The target was the ribonuclease P protein component of Staphylococcus aureus.

Target sequence: MLLEKAYRIKKNADFQRIYKKGHSVANRQFVVYTCNNKEIDHFRLGISVSKKLGNAVLRNKIKRAIRENFKVHKSHILAKDIIVIARQPAKDMTTLQIQNSLEHVLKIAKVFNKKIK

Starting nanobody, numbered sequentially along the chain: DVQLVESGGGLVQPGGSLRLSCAASGRTVSSYNMGWFRQAPGKEREFVVAIWRDGSTIDAVSLEGRFTISRDNAKNTVYLQINSLRPEDTAVYYCASSRSGSSGFFNKESYYKYWGQGTLVTVSS

Predicted complex (target, then binder):
């Protein structure tokens, strides 16, 4: 099941606003920007994986892992604009390691619903 | 007892480059996350770039990679290299040192406990 288009940040202007006004946290593998958005009732996800990180196959593997993490946690993620940026150490990770790192950094970013156990 | 002293500001032409310095005392720069912020006239202080204890760096994406942080542990000093200067880069630049607990959002002022007095960079049109 794919993450719906309504859950994706598409416009460059939205990326620039979030980078400028958002709150950011990081772990070794990811940077996460979050920004409140009064016009949405569910999260929107943007993904940035630099060409310096690797070839298209590697970059797409990382992007898919990020999208799958958000799909799995879809109902547990607060209604915010969220950008995930992959850092260089992410290139050497297995899919499971990526999922664990994303869970960690997203908890630091405080984007999960408190009612979820 | 922690002091951060910025230097190297001044008047520069558009397209030029400038290196700012932040000399620290009372705290070892390699033992904390260190950052640079700037405040343009009439604007809020905004995040520019940070360096982590492990030497990795994160810059504000909106600044398009023109700002590079580095550090010299022997001199206990952090640097900000500014390239391709533009008139909108005119600001007071501040060095900052993180809280020991390292909680919160690193691009916000509340992440940092100690601040320098700032150094003014003016980019003439």
């Amino acid at each position: 099941m794919l993450l719906e288009k309504a859950y994706r940040i598409k416009k460059n202007a939205d990326f620039q606003r979030i980078y400028k006004k958002g709150h950011s946290v990081a772990n070794r593998q990811f940077v996460v920007y979050t920004c409140n958005n009064k016009e949405i009732d569910h999260f929107r996800l943007g993904i940035s994986v630099s060409k310096k990180l690797g070839n298209a196959v590697l970059r797409n593997k990382i992007k898919r892992a990020i999208r799958e993490n958000f799909k799995v946690h879809k109902s547990h993620i607060l209604a915010k604009d969220i950008i995930v940026i992959a850092r260089q150490p992410a290139k050497d990770m297995t899919t499971l390691q990526i999922q664990n790192s994303l869970e960690h950094v997203l908890k630091i970013a405080k984007v999960f619903n408190k009612k979820i156990k | 007892d922690v002091q951060l002293v910025e230097s190297g500001g001044g008047l520069v032409q558009p397209g030029g480059s400038l290196r700012l310095s932040c000399a620290a005392s009372g705290r070892t720069v390699s033992s904390y996350n260190m950052g640079w912020f700037r405040q343009a006239p009439g604007k809020e202080r905004e995040f520019v770039v940070a360096i982590w204890r492990d030497g990795s760096t994160i810059d504000a994406v909106s600044l398009e990679g023109r700002f590079t942080i580095s550090r010299d542990n022997a001199k206990n000093t952090v640097y900000l290299q500014i390239n391709s200067l533009r008139p909108e880069d005119t600001a007071v630049y501040y060095c900052a040192s993180s809280r020991s607990g390292s909680s919160g959002f690193f691009n916000k002022e509340s992440y940092y406990k100690y601040w320098g007095q700032g150094t003014l960079v003016t980019v003439s049109s």

All structures and effects on binding were computed estimates, and none was tested experimentally.

The first mutant, T to P at position 57 in CDR2, ranked lower than the starting design, which remained the template for further edits. Neither molecule could be placed reliably on the target, so no contact explained the difference.

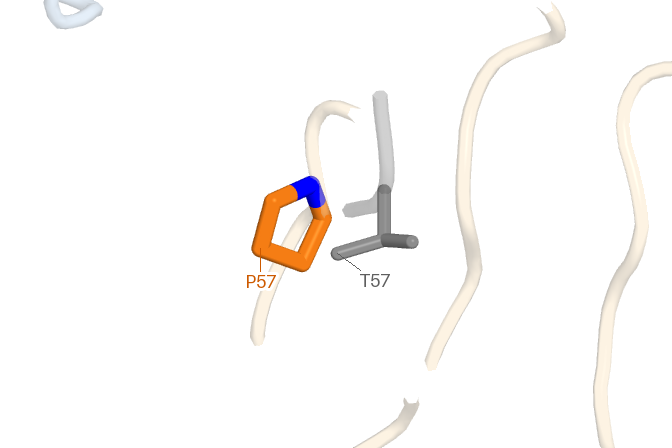
T to P at position 57, with no target residue near enough to draw; close-ups show old side chains in gray, new ones in orange and target residues in blue. Dashes in these pictures mark polar contacts in a single prediction; the text counts only contacts that most of the models share.

In CDR3, F to N at position 106, N to H at position 107 and K to Y at position 108 together gave weaker predicted binding. The binding mode was still uncertain, and the decline could not be assigned to any one edit.

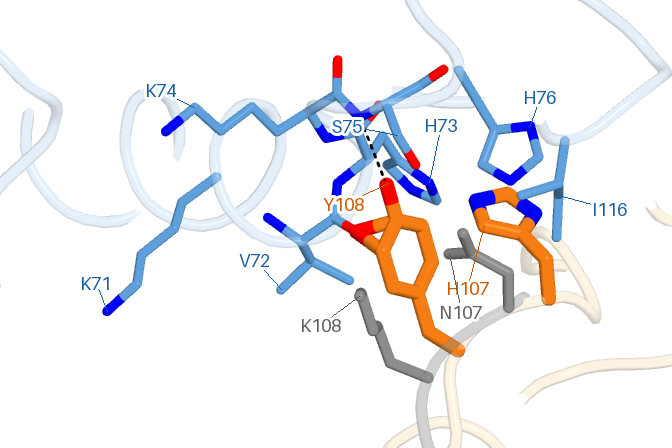
N to H at position 107 and K to Y at position 108, superposed near target residues K71 to H76 and I116.

Pairing T to P at position 57 with I to V at position 58 was also predicted to be damaging. Again there was no dependable interface to interpret, and the template stayed unchanged.

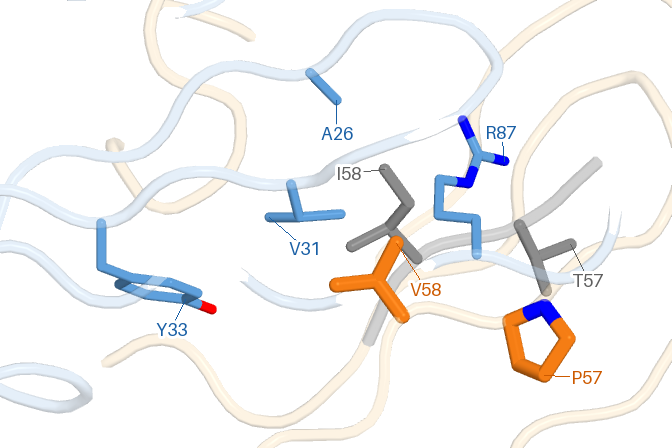
T to P at position 57 and I to V at position 58, beside target A26, V31, Y33 and R87.

A mutant combining W to F at position 52, S to L at position 56 and F to H at position 106 ranked higher and became the template. The nanobody now adopted a defined position on the target. In CDR3, H106 lay against target S24 and V25 and hydrogen-bonded to S24, including its backbone. In CDR2, L56 rested against target N27 and R87, while F52 had no consistent partner. Histidine keeps a flat ring but adds hydrogen-bonding nitrogens that phenylalanine lacks, which plausibly suited this target strand. The gain nevertheless belonged to the three edits as a group.

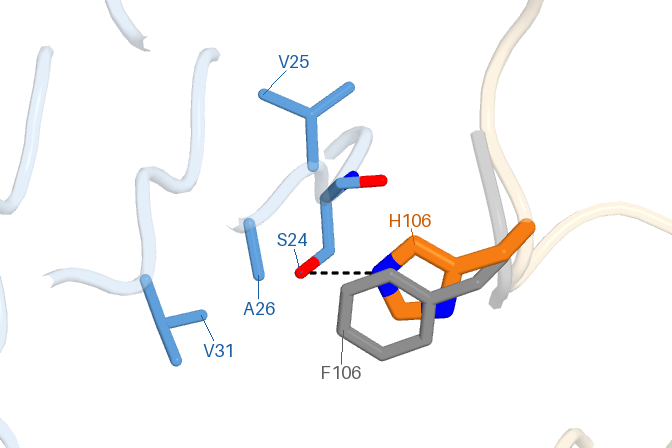
F to H at position 106, beside target S24, V25, A26 and V31.

On this template, T to P at position 57 was predicted to be advantageous and was carried forward. Both threonine and proline formed a backbone hydrogen bond to target R87, so the differences lay elsewhere. Binder F52 gained contact with target A26 and binder I58 with target V31, while binder K108 lost a hydrogen bond to the backbone of target K21. Proline restricts the backbone and may have settled CDR2 against the target. Since the same edit had lowered the rank of the starting design, its benefit apparently depended on the edits acquired in between.

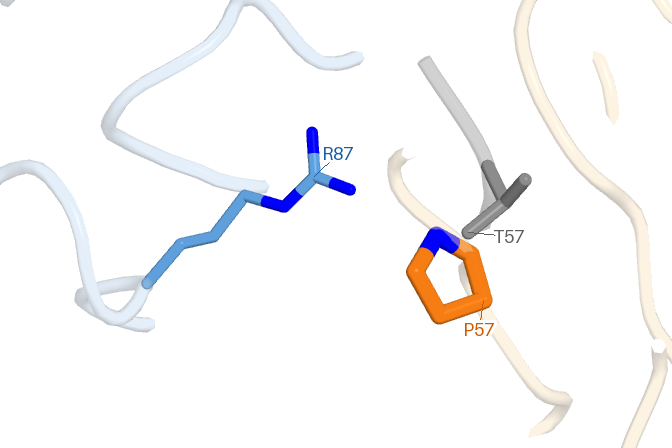
T to P at position 57, beside target R87.

H to K at position 106 made predicted binding much weaker. The histidine residue had paired backbone to backbone with target S24, formed further hydrogen bonds to it and lain against both S24 and V25. With lysine, no reliable complex was obtained. A flexible, charged chain probably could not reproduce the fit of a compact polar ring, and H106 was retained.

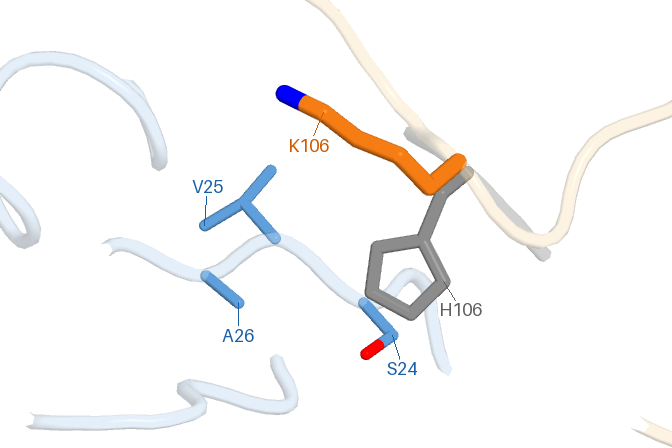
H to K at position 106, superposed near target S24, V25 and A26.

The mutant with D to G at position 59 in CDR2 ranked lower than the template. Either residue only grazed target Y33, so the contacts did not account for the result. Glycine may have loosened the neighbouring backbone.

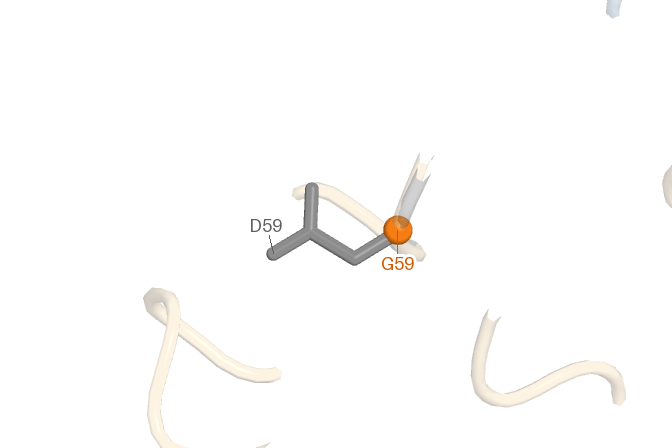
D to G at position 59, with no target residue near enough to draw.

F to M at position 52 was predicted to be damaging. Phenylalanine had leaned on target A26, whereas methionine held no lasting contact, and binder I58 met A26 instead. A rigid ring of moderate size seemed to fill this space better than a flexible chain, and F52 stayed.

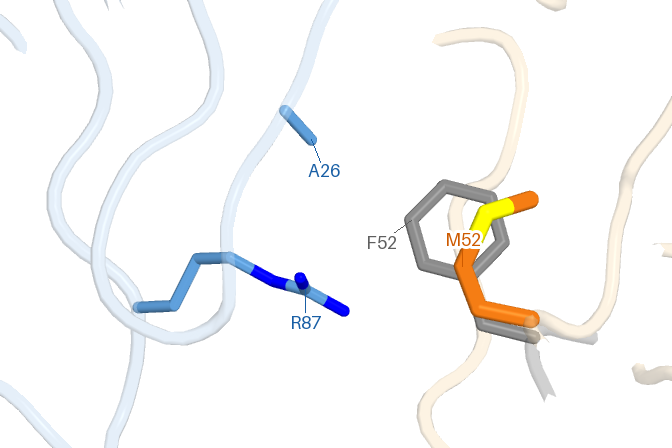
F to M at position 52, beside target A26 and R87.

Together, L to R at position 56 and G to R at position 104 ranked far lower. In the template, L56 lay against target R28 and R87, and G104 in CDR3 only brushed target S24 and V25. The mutant had no well-defined binding mode. Charge repulsion from the target arginines and crowding at the former glycine were both plausible, but could not be separated.

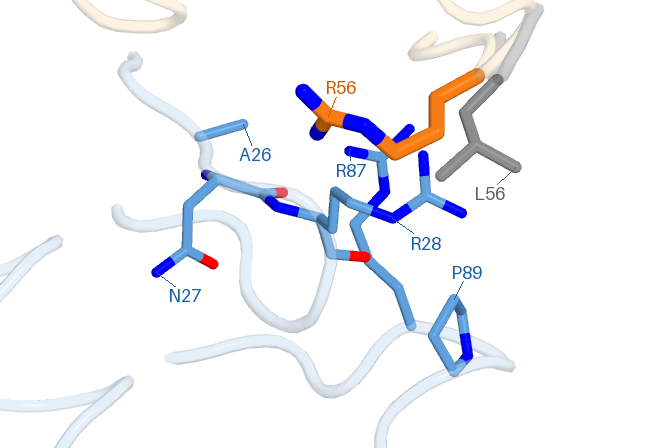
L to R at position 56, superposed near target A26, N27, R28, R87 and P89.

The combination of L to G at position 56, H to G at position 106 and K to S at position 108 was predicted to be severely damaging. It cut back side chains that had met target R28 and R87, S24 and V25, and H23, respectively, and the nanobody's placement became uncertain. Removing contact surface from both loops at once was a likely cause, although the share of each edit was unknown.

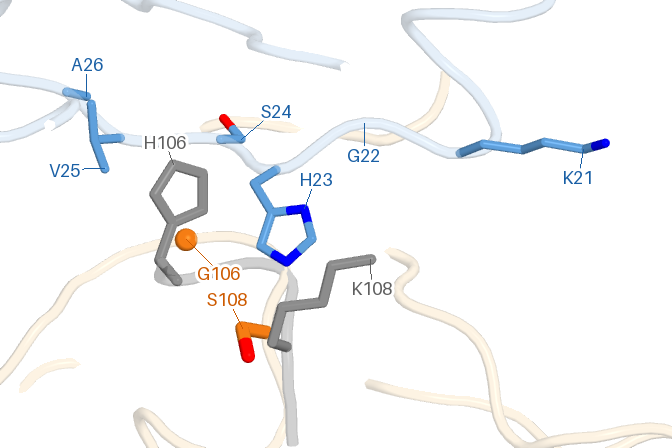
H to G at position 106 and K to S at position 108, superposed near target residues K21 to A26.

With S to Y at position 103 in CDR3, predicted binding was much stronger, and this mutant became the template. Serine had made no persistent contact, but tyrosine reached target A26 and N27 on the strand and H104 and I108 on a helix. Its large ring probably bridged a surface that serine was too short to cover. Other residues also adjusted: V61 in the binder framework gained a backbone hydrogen bond to target Y33, and binder F105 exchanged contact with target S24 for A109 and K110. Binder H106 lost a hydrogen bond to the backbone of target S24, a cost that the gains apparently outweighed.

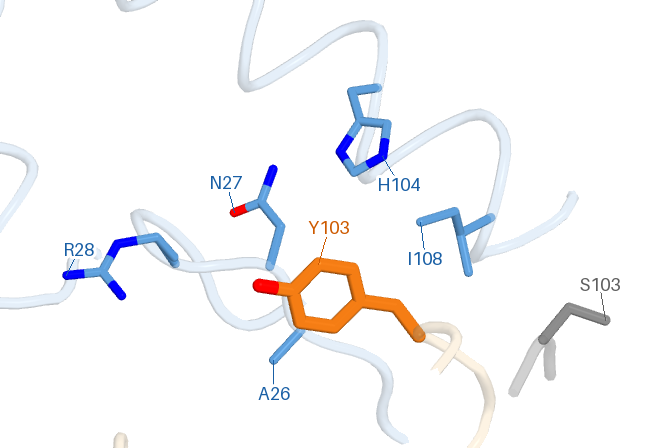
S to Y at position 103, superposed near target A26, N27, R28, H104 and I108.

I to W at position 58 ranked far lower and was not kept. Isoleucine had contacted target V31. Tryptophan preserved that contact, extended to target Y33 and I85 and hydrogen-bonded to Y33. However, binder V61 lost its backbone hydrogen bond to Y33, and binder F105 returned to target S24. The bulky indole may have disturbed the seating of the nanobody, so that more local contact came with a poorer overall fit.

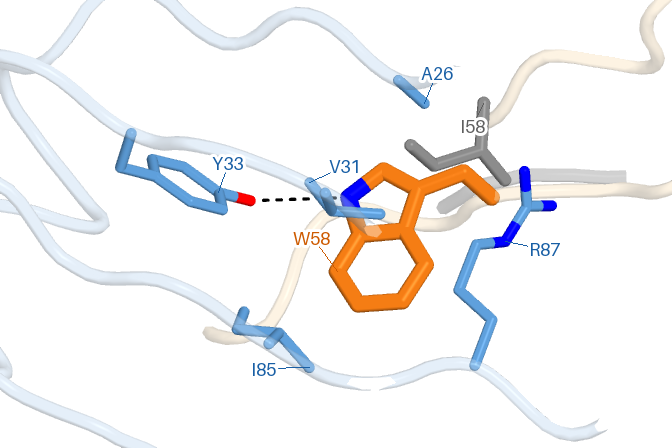
I to W at position 58, beside target A26, V31, Y33, I85 and R87.

I to V at position 58 with K to L at position 108 was predicted to be advantageous, and both edits entered the template. Their target partners remained V31 and H23, respectively, so the contacts gave no clear explanation. Valine may have fitted more easily, or leucine may have offered H23 a better, uncharged surface. Neither edit was tested alone, and V58 had earlier appeared in a lower-ranking mutant of the starting design.

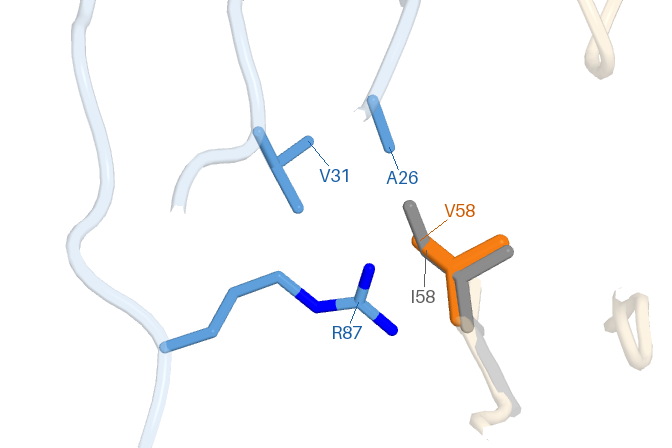
I to V at position 58, beside target A26, V31 and R87.

A mutant carrying D to Y at position 59, H to D at position 106 and N to S at position 107 had much weaker predicted binding. D59 had been at the margin of target Y33, but the other two residues were closely engaged. H106 had hydrogen-bonded to target S24 and lain along S24 to A26. N107 had contacted target H23 and hydrogen-bonded to S24 and to the backbone at G22 and S24. The mutant could not be placed with confidence, plausibly because this polar network was disrupted, though an effect of Y59 was not excluded.

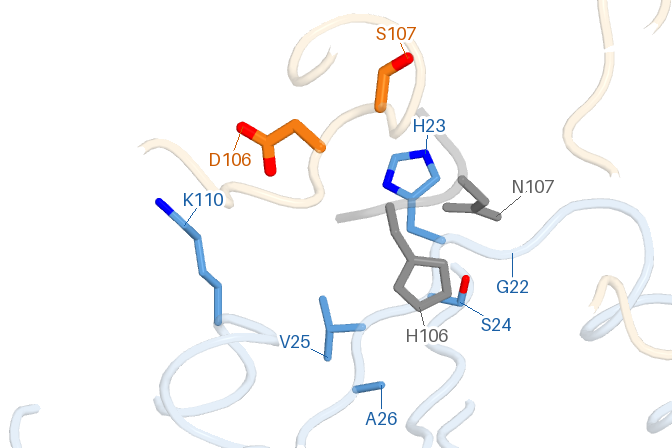
H to D at position 106 and N to S at position 107, superposed near target residues G22 to A26 and K110.

V to E at position 58, Y to K at position 103 and G to S at position 104 were jointly predicted to be highly damaging. V58 had met target V31, Y103 had spanned the target's strand and helix, and G104 had skimmed target S24 to A26 and I108. No dependable binding mode remained. Placing charges against largely nonpolar surfaces was probably unfavourable, and serine may have been crowded at position 104, but no single cause was isolated.

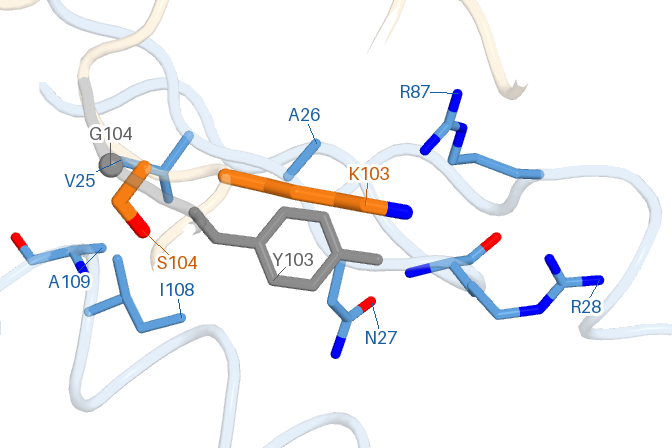
Y to K at position 103 and G to S at position 104, superposed near target residues V25 to R28, R87, I108 and A109.

The best design overall was therefore the template that had acquired V58 and L108, and it ranked far higher than the starting nanobody. It also carried F52, L56, P57, Y103 and H106 from earlier edits.

Final sequence: DVQLVESGGGLVQPGGSLRLSCAASGRTVSSYNMGWFRQAPGKEREFVVAIFRDGLPVDAVSLEGRFTISRDNAKNTVYLQINSLRPEDTAVYYCASSRSGSYGFHNLESYYKYWGQGTLVTVSS

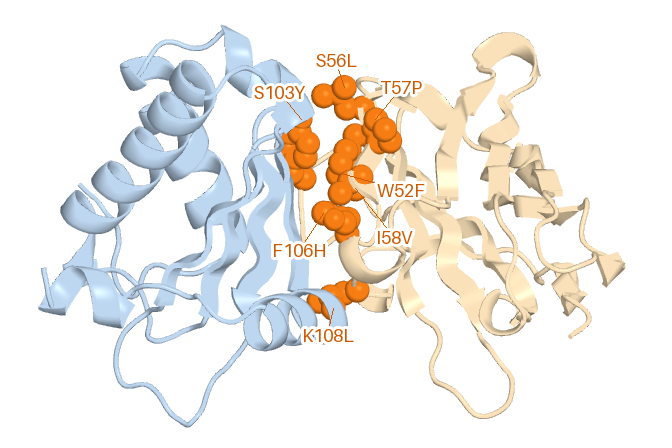
The final complex, with the target in pale blue, the binder in pale orange and side chains that differ from the start as orange spheres.

Overall, the predictions favoured a binder whose CDR3 followed target residues G22 to N27 and reached the nearby helix. The clearest preferences were for a large aromatic residue at position 103 and for histidine at position 106, which joined N107 in hydrogen bonding around target S24. Nonpolar side chains flanked this polar centre, with F105 against target H23, V25, A109 and K110, and L108 against target H23. In CDR2, the favoured arrangement placed phenylalanine at position 52 on target A26, leucine at position 56 along target R28 and R87, and a small aliphatic residue at position 58 on target V31. Proline at position 57 helped only once the interface was established. Binder D54 added a salt bridge to target R28, and binder V61 met target Y19 and Y33, although neither position was varied.

The predictions disfavoured lysine at position 106, tryptophan at position 58, methionine at position 52 and glycine at position 59. Less directly, the combined edits argued against introducing charge at positions 56, 58, 103 and 104, or shortening the side chains that lay along the target's strand.